Mutating a helical minibinder against GTPase Obg

The target is the OBG-type G domain of GTPase Obg from Mycoplasma mycoides subsp. mycoides SC.

Target sequence: ADVGFVGLPNAGKSTLLRAISNSKPVVADYPFTTITPQLGVARTKNNDTFIVADLPGLIQGASLGKGLGHQFLKHIERCLVICHIIDASGNFGSEDIIKNYELIRNELKTYNLNLEKRAEIIVLNKMDLDEAQLNLLDEKIINYFKNKKVIQISGLKKENIDQLLFMIYEELK

Starting binder sequence: GAEFFRKVIRVMVRLVRRLRFAKEQIEAGSKNIKEYKEDYRIVRIMLRVLLPLLKKLAKRDPAYKEPYEIVKKVLSQ

Backbone model:
């Protein structure tokens, strides 16, 4: 995998991964690209392709051992970019956004695979919700993320997904 | 609902107060004038982001019309 996706449950990670994988003229061109359920193929509007994965799923697979774990470890080692999916609506609380971000960052450190050192794109999801729009005006949020690579999307409404894919590809170059 | 409205008003009031305070410090020649000029610039940007949200909300709920007009006025100077 070129890109690993992470995020808490309910952040919209699964919906986004399915939307990216399901919009696949590329998958029709690559019948063997879905050998594992944790991998998919993404394609930018400029016809650039890359492999996307559910990173926690790869890590869980790597822990199986018994010969199969090596395959999953190879995919983890190839993940050059981490896409961290965050629910920007935060249940009316900007503190939840930062707390949820830090929970995942700390979890990445515990794997001892240098995942926390990889390039990170922070994906603020659910921006179709007024609560998410309002939360991004919180100075705590602005200051916390000011030096980070951030993009605002709606996986549900499929807004700004093409820009996300472009941004990911630019990080992979 | 009513809880979201109160949060919007709280955010608006906080930003407007920050803007006015920064402006007062700049006009008074505060020794931290560079910090207040940057704060003024940032808060104006945040208010320019808030304005379209308030406009959208005001179309659906008249309670947001006054907050919208307040921010609009503040941004016009």
């Amino acid at each position: 995998a070129d890109v690993g996706f992470v995020g808490l449950p309910n952040a919209g990670k699964s919906t986004l991964l399915r939307a990216i994988s399901n919009s696949k003229p590329v998958v029709a061109d690559y019948p063997f690209t879905t050998i594992t359920p944790q991998l998919g193929v993404a394609r930018t509007k400029n016809n650039d392709t890359f492999i996307v994965a559910d990173l926690p799923g790869l890590i869980q697979g790597a822990s199986l051992g018994k010969g199969l774990g090596h395959q999953f470890l190879k995919h983890i080692e190839r993940c050059l970019v981490i896409c961290h999916i965050i629910d920007a609506s935060g249940n009316f609380g900007s503190e939840d956004i930062i707390k949820n971000y830090e929970l995942i960052r700390n979890e990445l450190k515990t794997y001892n695979l240098n995942l926390e050192k990889r390039a990170e794109i922070i994906v603020l999801n659910k921006m179709d919700l007024d609560e998410a729009q309002l939360n991004l005006l919180d100075e705590k949020i602005i200051n916390y993320f000011k030096n980070k690579k951030v993009i605002q999307i709606s996986g549900l409404k499929k807004e700004n997904i093409d820009q996300l894919l472009f941004m990911i590809y630019e990080e992979l170059k | 609902g009513a809880e979201f409205f109160r949060k919007v008003i709280r955010v608006m009031v906080r930003l407007v107060r920050r803007l006015r305070f920064a402006k007062e410090q700049i006009e008074a020649g505060s020794k931290n004038i560079k910090e207040y000029k940057e704060d003024y610039r940032i808060v104006r940007i945040m208010l320019r982001v808030l304005l379209p949200l308030l406009k959208k909300l005001a179309k659906r709920d008249p309670a947001y019309k006054e907050p919208y007009e307040i921010v609009k006025k503040v941004l016009s100077q």

All structures and binding outcomes here are computer predictions, and none has been measured.

Trial 1 applies E3R+R18N to helix 1 of the starting binder, which has no reliable pose from which to read contacts. The pair is predicted to improve binding greatly and becomes the baseline, the design on which further mutations are tried. R3 forms a salt bridge with target E131, and N18 grazes target E139. Placing a positive charge beside E131 plausibly helps, though the two mutations are not tested separately.

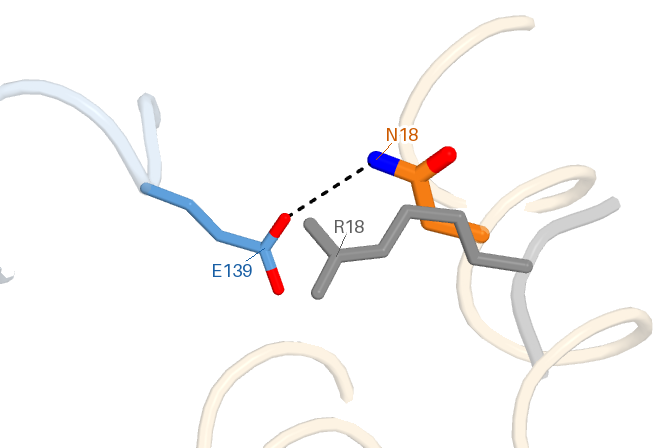
R18N beside target E139, with the old side chain in gray, the new one in orange and the target in blue. Here and below, any dashes link polar atoms that lie close in one sampled model; the text counts only contacts that most of the models share.

Trial 2 is K7W+V43S. Binder K7 lies against target E131 and L134, forms a salt bridge with E131, and hydrogen-bonds to N135 and the N91 backbone; V43 rests on target E139. The variant scores far below the baseline and has no dependable pose. Tryptophan probably cannot reproduce the lysine's polar network, and serine offers less packing surface.

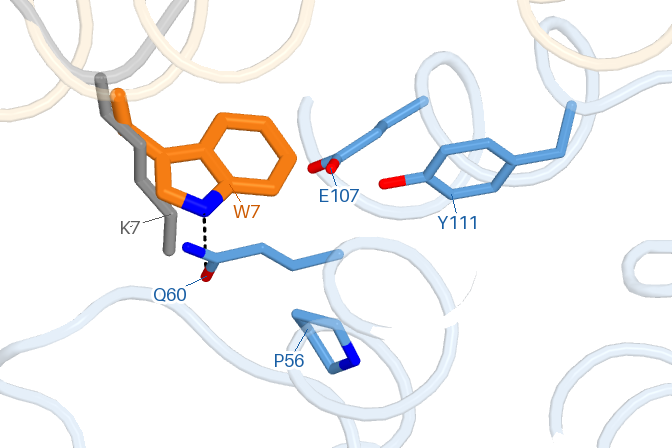
K7W, with the old binder overlaid on the new pose, near target P56, Q60, E107 and Y111.

Trial 3 combines R3F+V8I+V11M+M46L. R3 pairs with target E131, both valines touch target L134, and M46 covers target L137, D138, E139 and I142. The set is predicted to impair binding severely, and the pose becomes uncertain. Larger side chains may crowd L134, but no single mutation can be blamed.

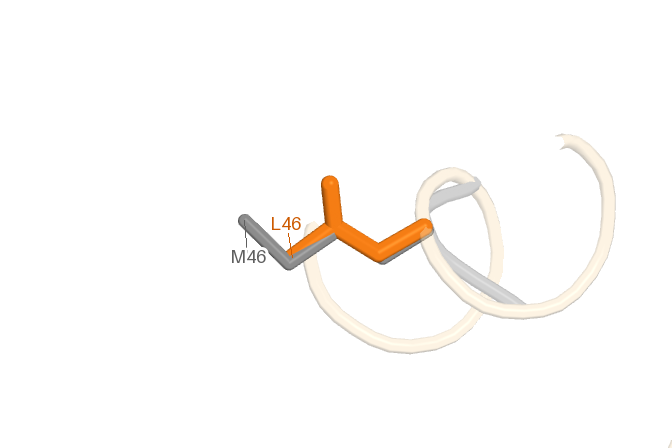
M46L, with the old binder overlaid on the new pose and no target residue near enough to draw.

Trial 4 makes M46L+V49Q in helix 2, where M46 covers that same patch and V49 touches target L137. It scores above the baseline, and both mutations are kept. The new residues retain the old partners, while binder R14 gains a salt bridge with target E139 and binder D39 no longer sits close to that like charge. The benefit may therefore be indirect, through better charge pairing around E139.

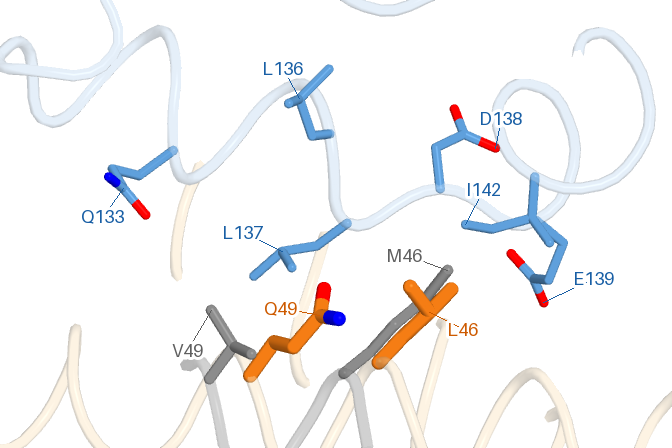
M46L+V49Q among target Q133, L136, L137, D138, E139 and I142.

Trial 5 is F4H+L15Y+N18H+E38Y. F4 lies against target D130, E131 and L134, and N18 now hydrogen-bonds to target E139. L15 brushes target L137 and E139, and E38 brushes target K146. The combination is predicted to be very harmful, leaving no credible pose. Weaker packing by the more polar histidine at position 4 is one possible cause.

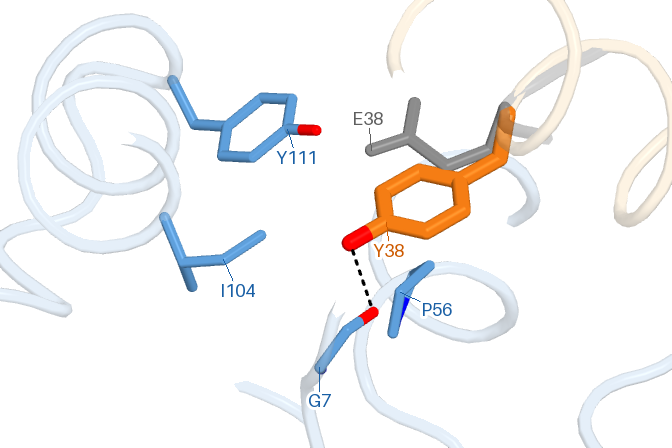
E38Y, with the old binder overlaid on the new pose, near target G7, P56, I104 and Y111.

Trial 6 introduces E38K+L46M+Q49K+L53M. Beforehand, E38 grazes target K146, L46 and Q49 share target L137, and L53 meets target D130 and L134. The variant scores below the baseline. Most packing persists, M53 also reaches target Q133, and binder K7 adds a hydrogen bond to the target G90 backbone. However, K38 has no stable partner and binder I42 leaves target I142, a hydrophobic loss that may outweigh the gains.

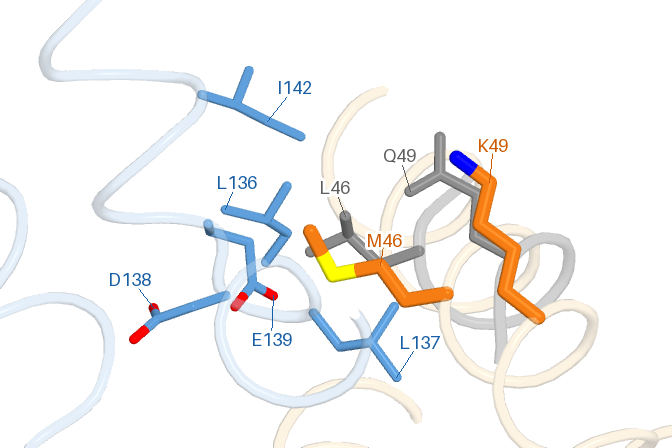
L46M+Q49K beside target L136, L137, D138, E139 and I142.

Trial 7, R3N+F4R+E38D+L46I, alters the R3 bridge to target E131, the F4 packing around target L134, the light contact with target K146 and the leucine over target L137. Predicted binding falls sharply, and no clear pose emerges. Arginine may be a poor substitute for the aromatic ring, or the branching of isoleucine near the backbone may fit badly.

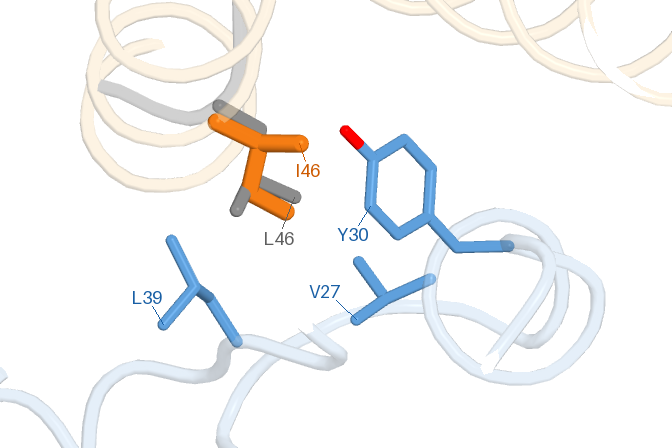
L46I, with the old binder overlaid on the new pose, near target V27, Y30 and L39.

Trial 8 is R14K+V43H+L46M+L53E. R14 bridges to target E139 and hydrogen-bonds to the target L137 backbone, while the other three supply packing along helix 2. The variant scores far below the baseline and cannot be placed reliably. Glutamate at position 53 would face acidic D130 and nonpolar L134 on the target, a likely mismatch, and lysine may not sustain both of the arginine's bonds.

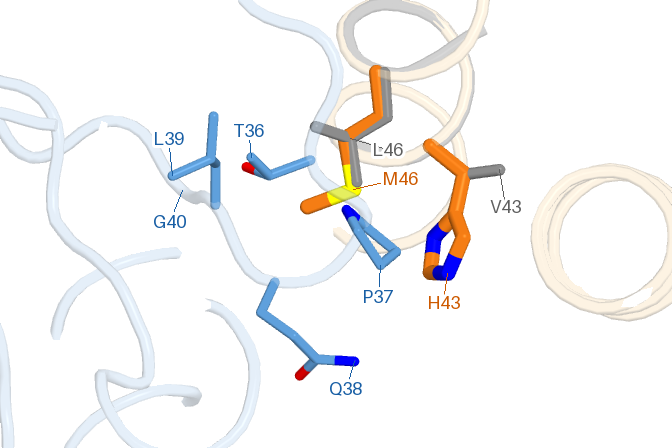
L46M+V43H, with the old binder overlaid on the new pose, near target T36 through G40.

Trial 9 tests K56N+S76A. K56 forms a salt bridge with target D130, whereas S76 in helix 3 has no lasting contact. The pair is predicted to be harmless but brings no gain and is not kept. N56 loses the bridge, which seems dispensable, perhaps because binder R60 also pairs with D130.

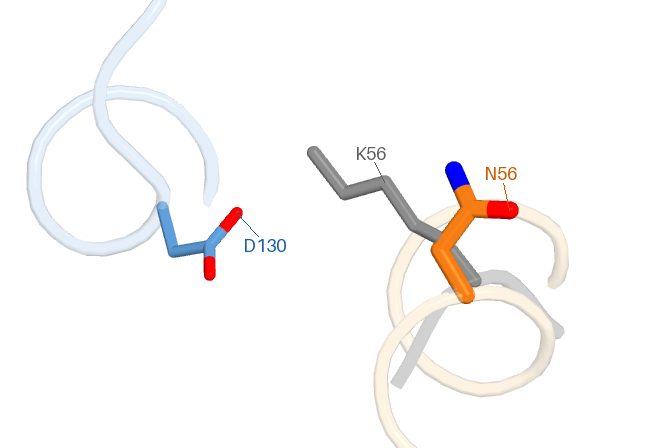
K56N beside target D130.

Trial 10 makes E38T+I42M+L46Q+L53M. E38 skims target K146, I42 and L46 both cover target E139 and I142, and L53 touches target D130 and L134. The set is predicted to impair binding greatly, with no trustworthy pose. A polar glutamine facing target L137 and I142 is a reasonable suspect, though its effect is not isolated.

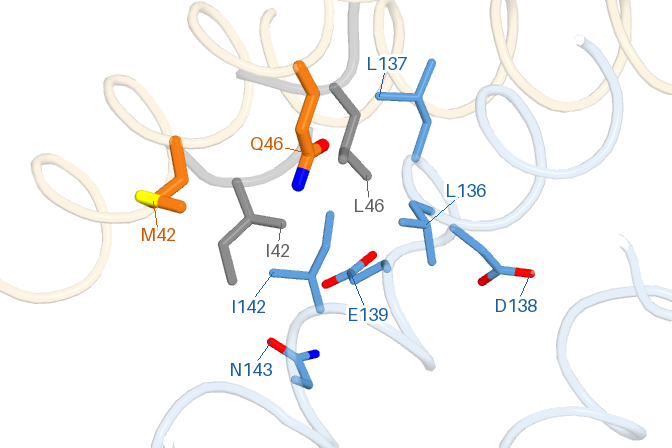
L46Q+I42M with target L136 through E139, I142 and N143.

Trial 11 is R3E+A58V, reversing the charge that pairs with target E131 and enlarging an alanine with no regular target partner. It scores slightly below the baseline. Neither new residue holds a contact. The small penalty suggests that the R3 bridge is only a modest contributor in this design.

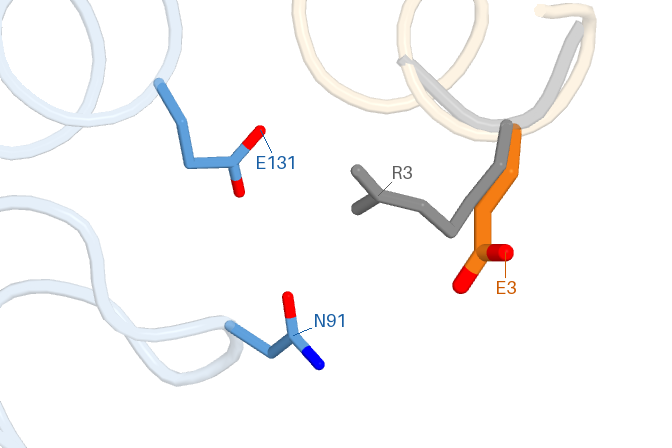
R3E near target N91 and E131.

Trial 12, I42Q+R60Y, replaces an isoleucine resting on target E139 and I142 and an arginine paired with target D130. It is predicted to be very harmful. Q42 hydrogen-bonds to target N143 instead, and Y60 finds no steady partner. Target E139 loses its bonds to binder R14 and N18 and again lies near binder D39, while binder K7 releases the target N91 backbone. One new hydrogen bond apparently cannot repay such widespread disruption.

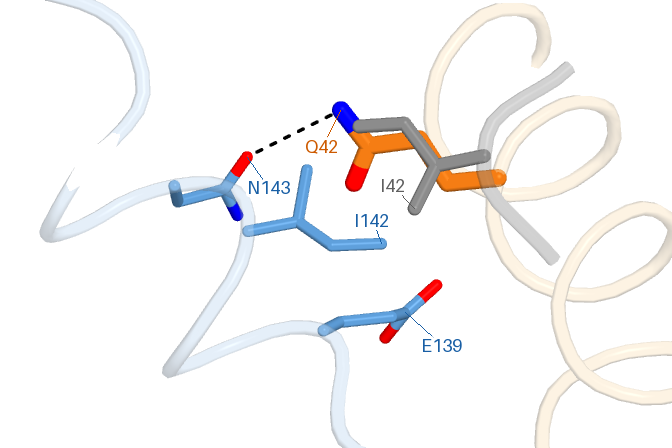
I42Q beside target E139, I142 and N143.

Trial 13 combines R41A+I42M+V43Y+K73R. I42 touches target E139 and I142, V43 touches target E139, and the other two make no persistent contact. The set is predicted to improve binding and becomes the baseline. M42 and Y43 keep the same partners, A41 and R73 remain unengaged, and binder L46 gives up target D138 and E139. The longer side chains at 42 and 43 may cover this patch better, but the contacts do not clearly explain the gain.

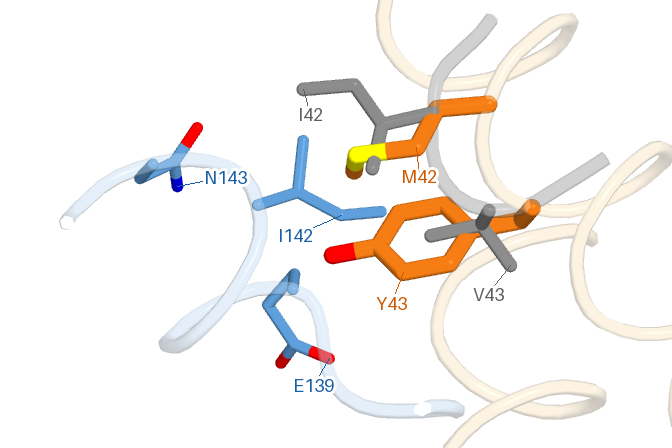
I42M+V43Y beside target E139, I142 and N143.

Trial 14 is Q25N+K55E, at positions in helices 1 and 2 that have no stable target contact. The variant scores below the baseline. Neither replacement engages the target, yet binder R14 loses its bridge to target E139. Making the binder less positive may weaken its attraction to this acidic surface even from a distance.

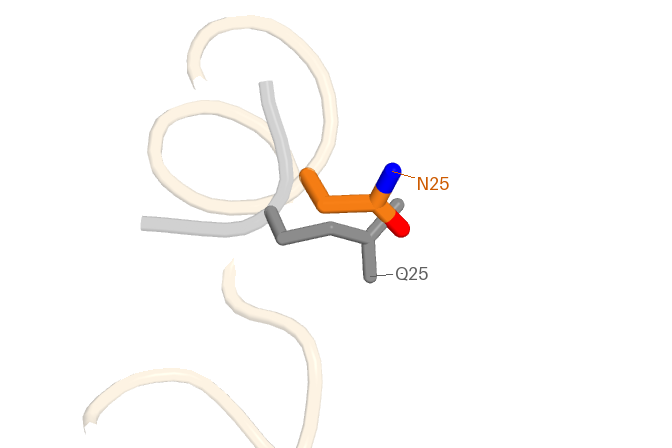
Q25N, with no target residue near enough to draw.

Trial 15 tests R3N+M42R, where R3 pairs with target E131 and M42 lies on target E139 and I142. Predicted binding is strongly impaired. R42 trades its packing for a salt bridge with E139, and N3 disengages. Binder F4 and K7 pick up target F92, while K7 loses target E131 and N91. Position 42 seems to need nonpolar packing more than a complementary charge, although the changes in helix 1 may also matter.

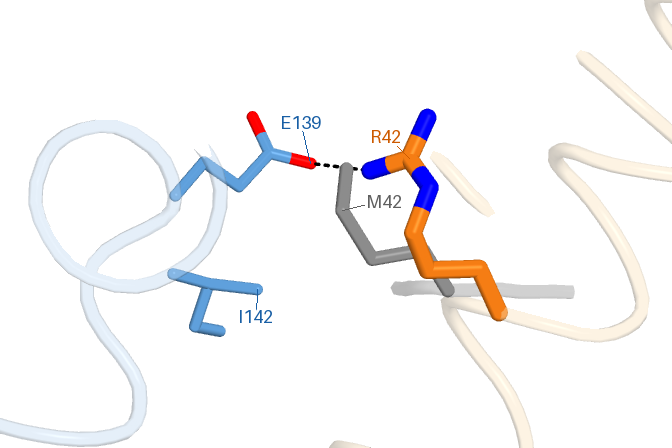
M42R beside target E139 and I142.

Trial 16 makes F4H+K7N+V11W+Y43R. F4, K7 and V11 surround target L134, with K7 also bonding to the target G90 and N91 backbones, and Y43 rests on target E139. The variant scores far below the baseline and lacks a convincing pose. Asparagine is probably too short to replace lysine, and tryptophan may be too bulky beside L134.

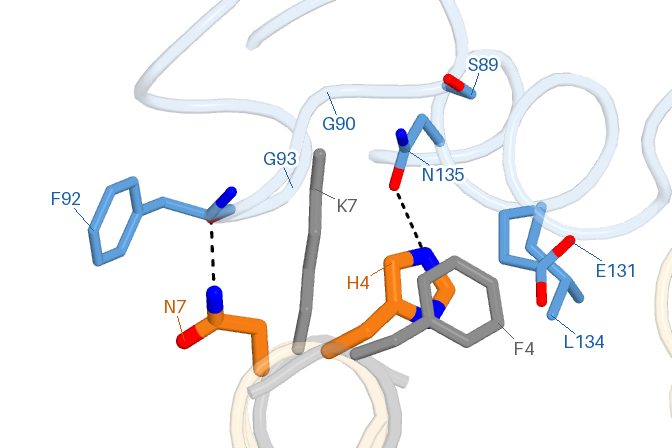
K7N+F4H, with the old binder overlaid on the new pose, near target G90, F92, E131, L134 and N135.

Trial 17, R3Y+K7L, replaces both residues that form salt bridges with target E131. It is predicted to be very harmful. Y3 holds no contact, and L7 only grazes target L134. Since losing R3 costs little in trial 11, the missing charge and hydrogen bonds of K7 are the likelier cause.

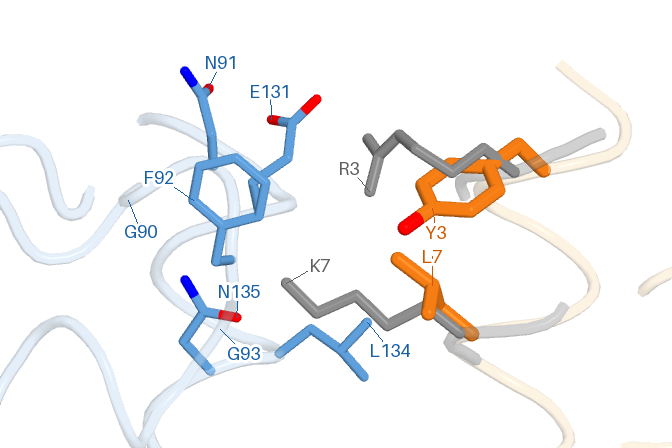
K7L+R3Y near target G90 through G93, E131, L134 and N135.

The best design is the baseline from trial 13. It carries E3R+R18N+R41A+I42M+V43Y+M46L+V49Q+K73R, scores far above the start and has a confidently predicted interface.

Final binder sequence: GARFFRKVIRVMVRLVRNLRFAKEQIEAGSKNIKEYKEDYAMYRILLRQLLPLLKKLAKRDPAYKEPYEIVKRVLSQ

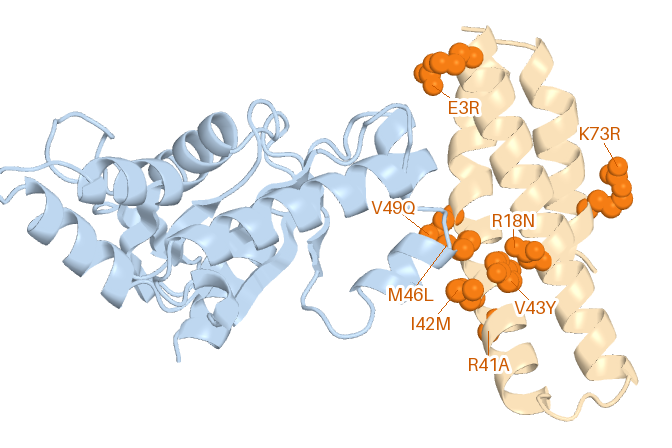
The final complex, with the target in pale blue, the binder in pale orange and side chains that differ from the start as orange spheres.

The predictions favor a binder that covers target L134, L137 and I142 with largely nonpolar side chains and meets the neighboring acids with positive charges. On binder helix 1, that means F4 and the small V8 and V11 around L134, a lysine at 7 reaching E131, N135 and the G90–N91 backbone, and an arginine at 14 reaching D138, E139 and the L137 backbone. On helix 2, they favor methionine or isoleucine at 42, tyrosine or valine at 43, and leucines at 46, 50 and 53, with Q49 alongside. The salt bridges from binder R3 and K56 appear to matter less.

The predictions argue against replacing binder K7, putting polar or charged side chains at 42 or 46, enlarging the valines beside target L134, or adding negative charge at 53 or 55. Because every trial changes several residues, these preferences remain inferences from combinations.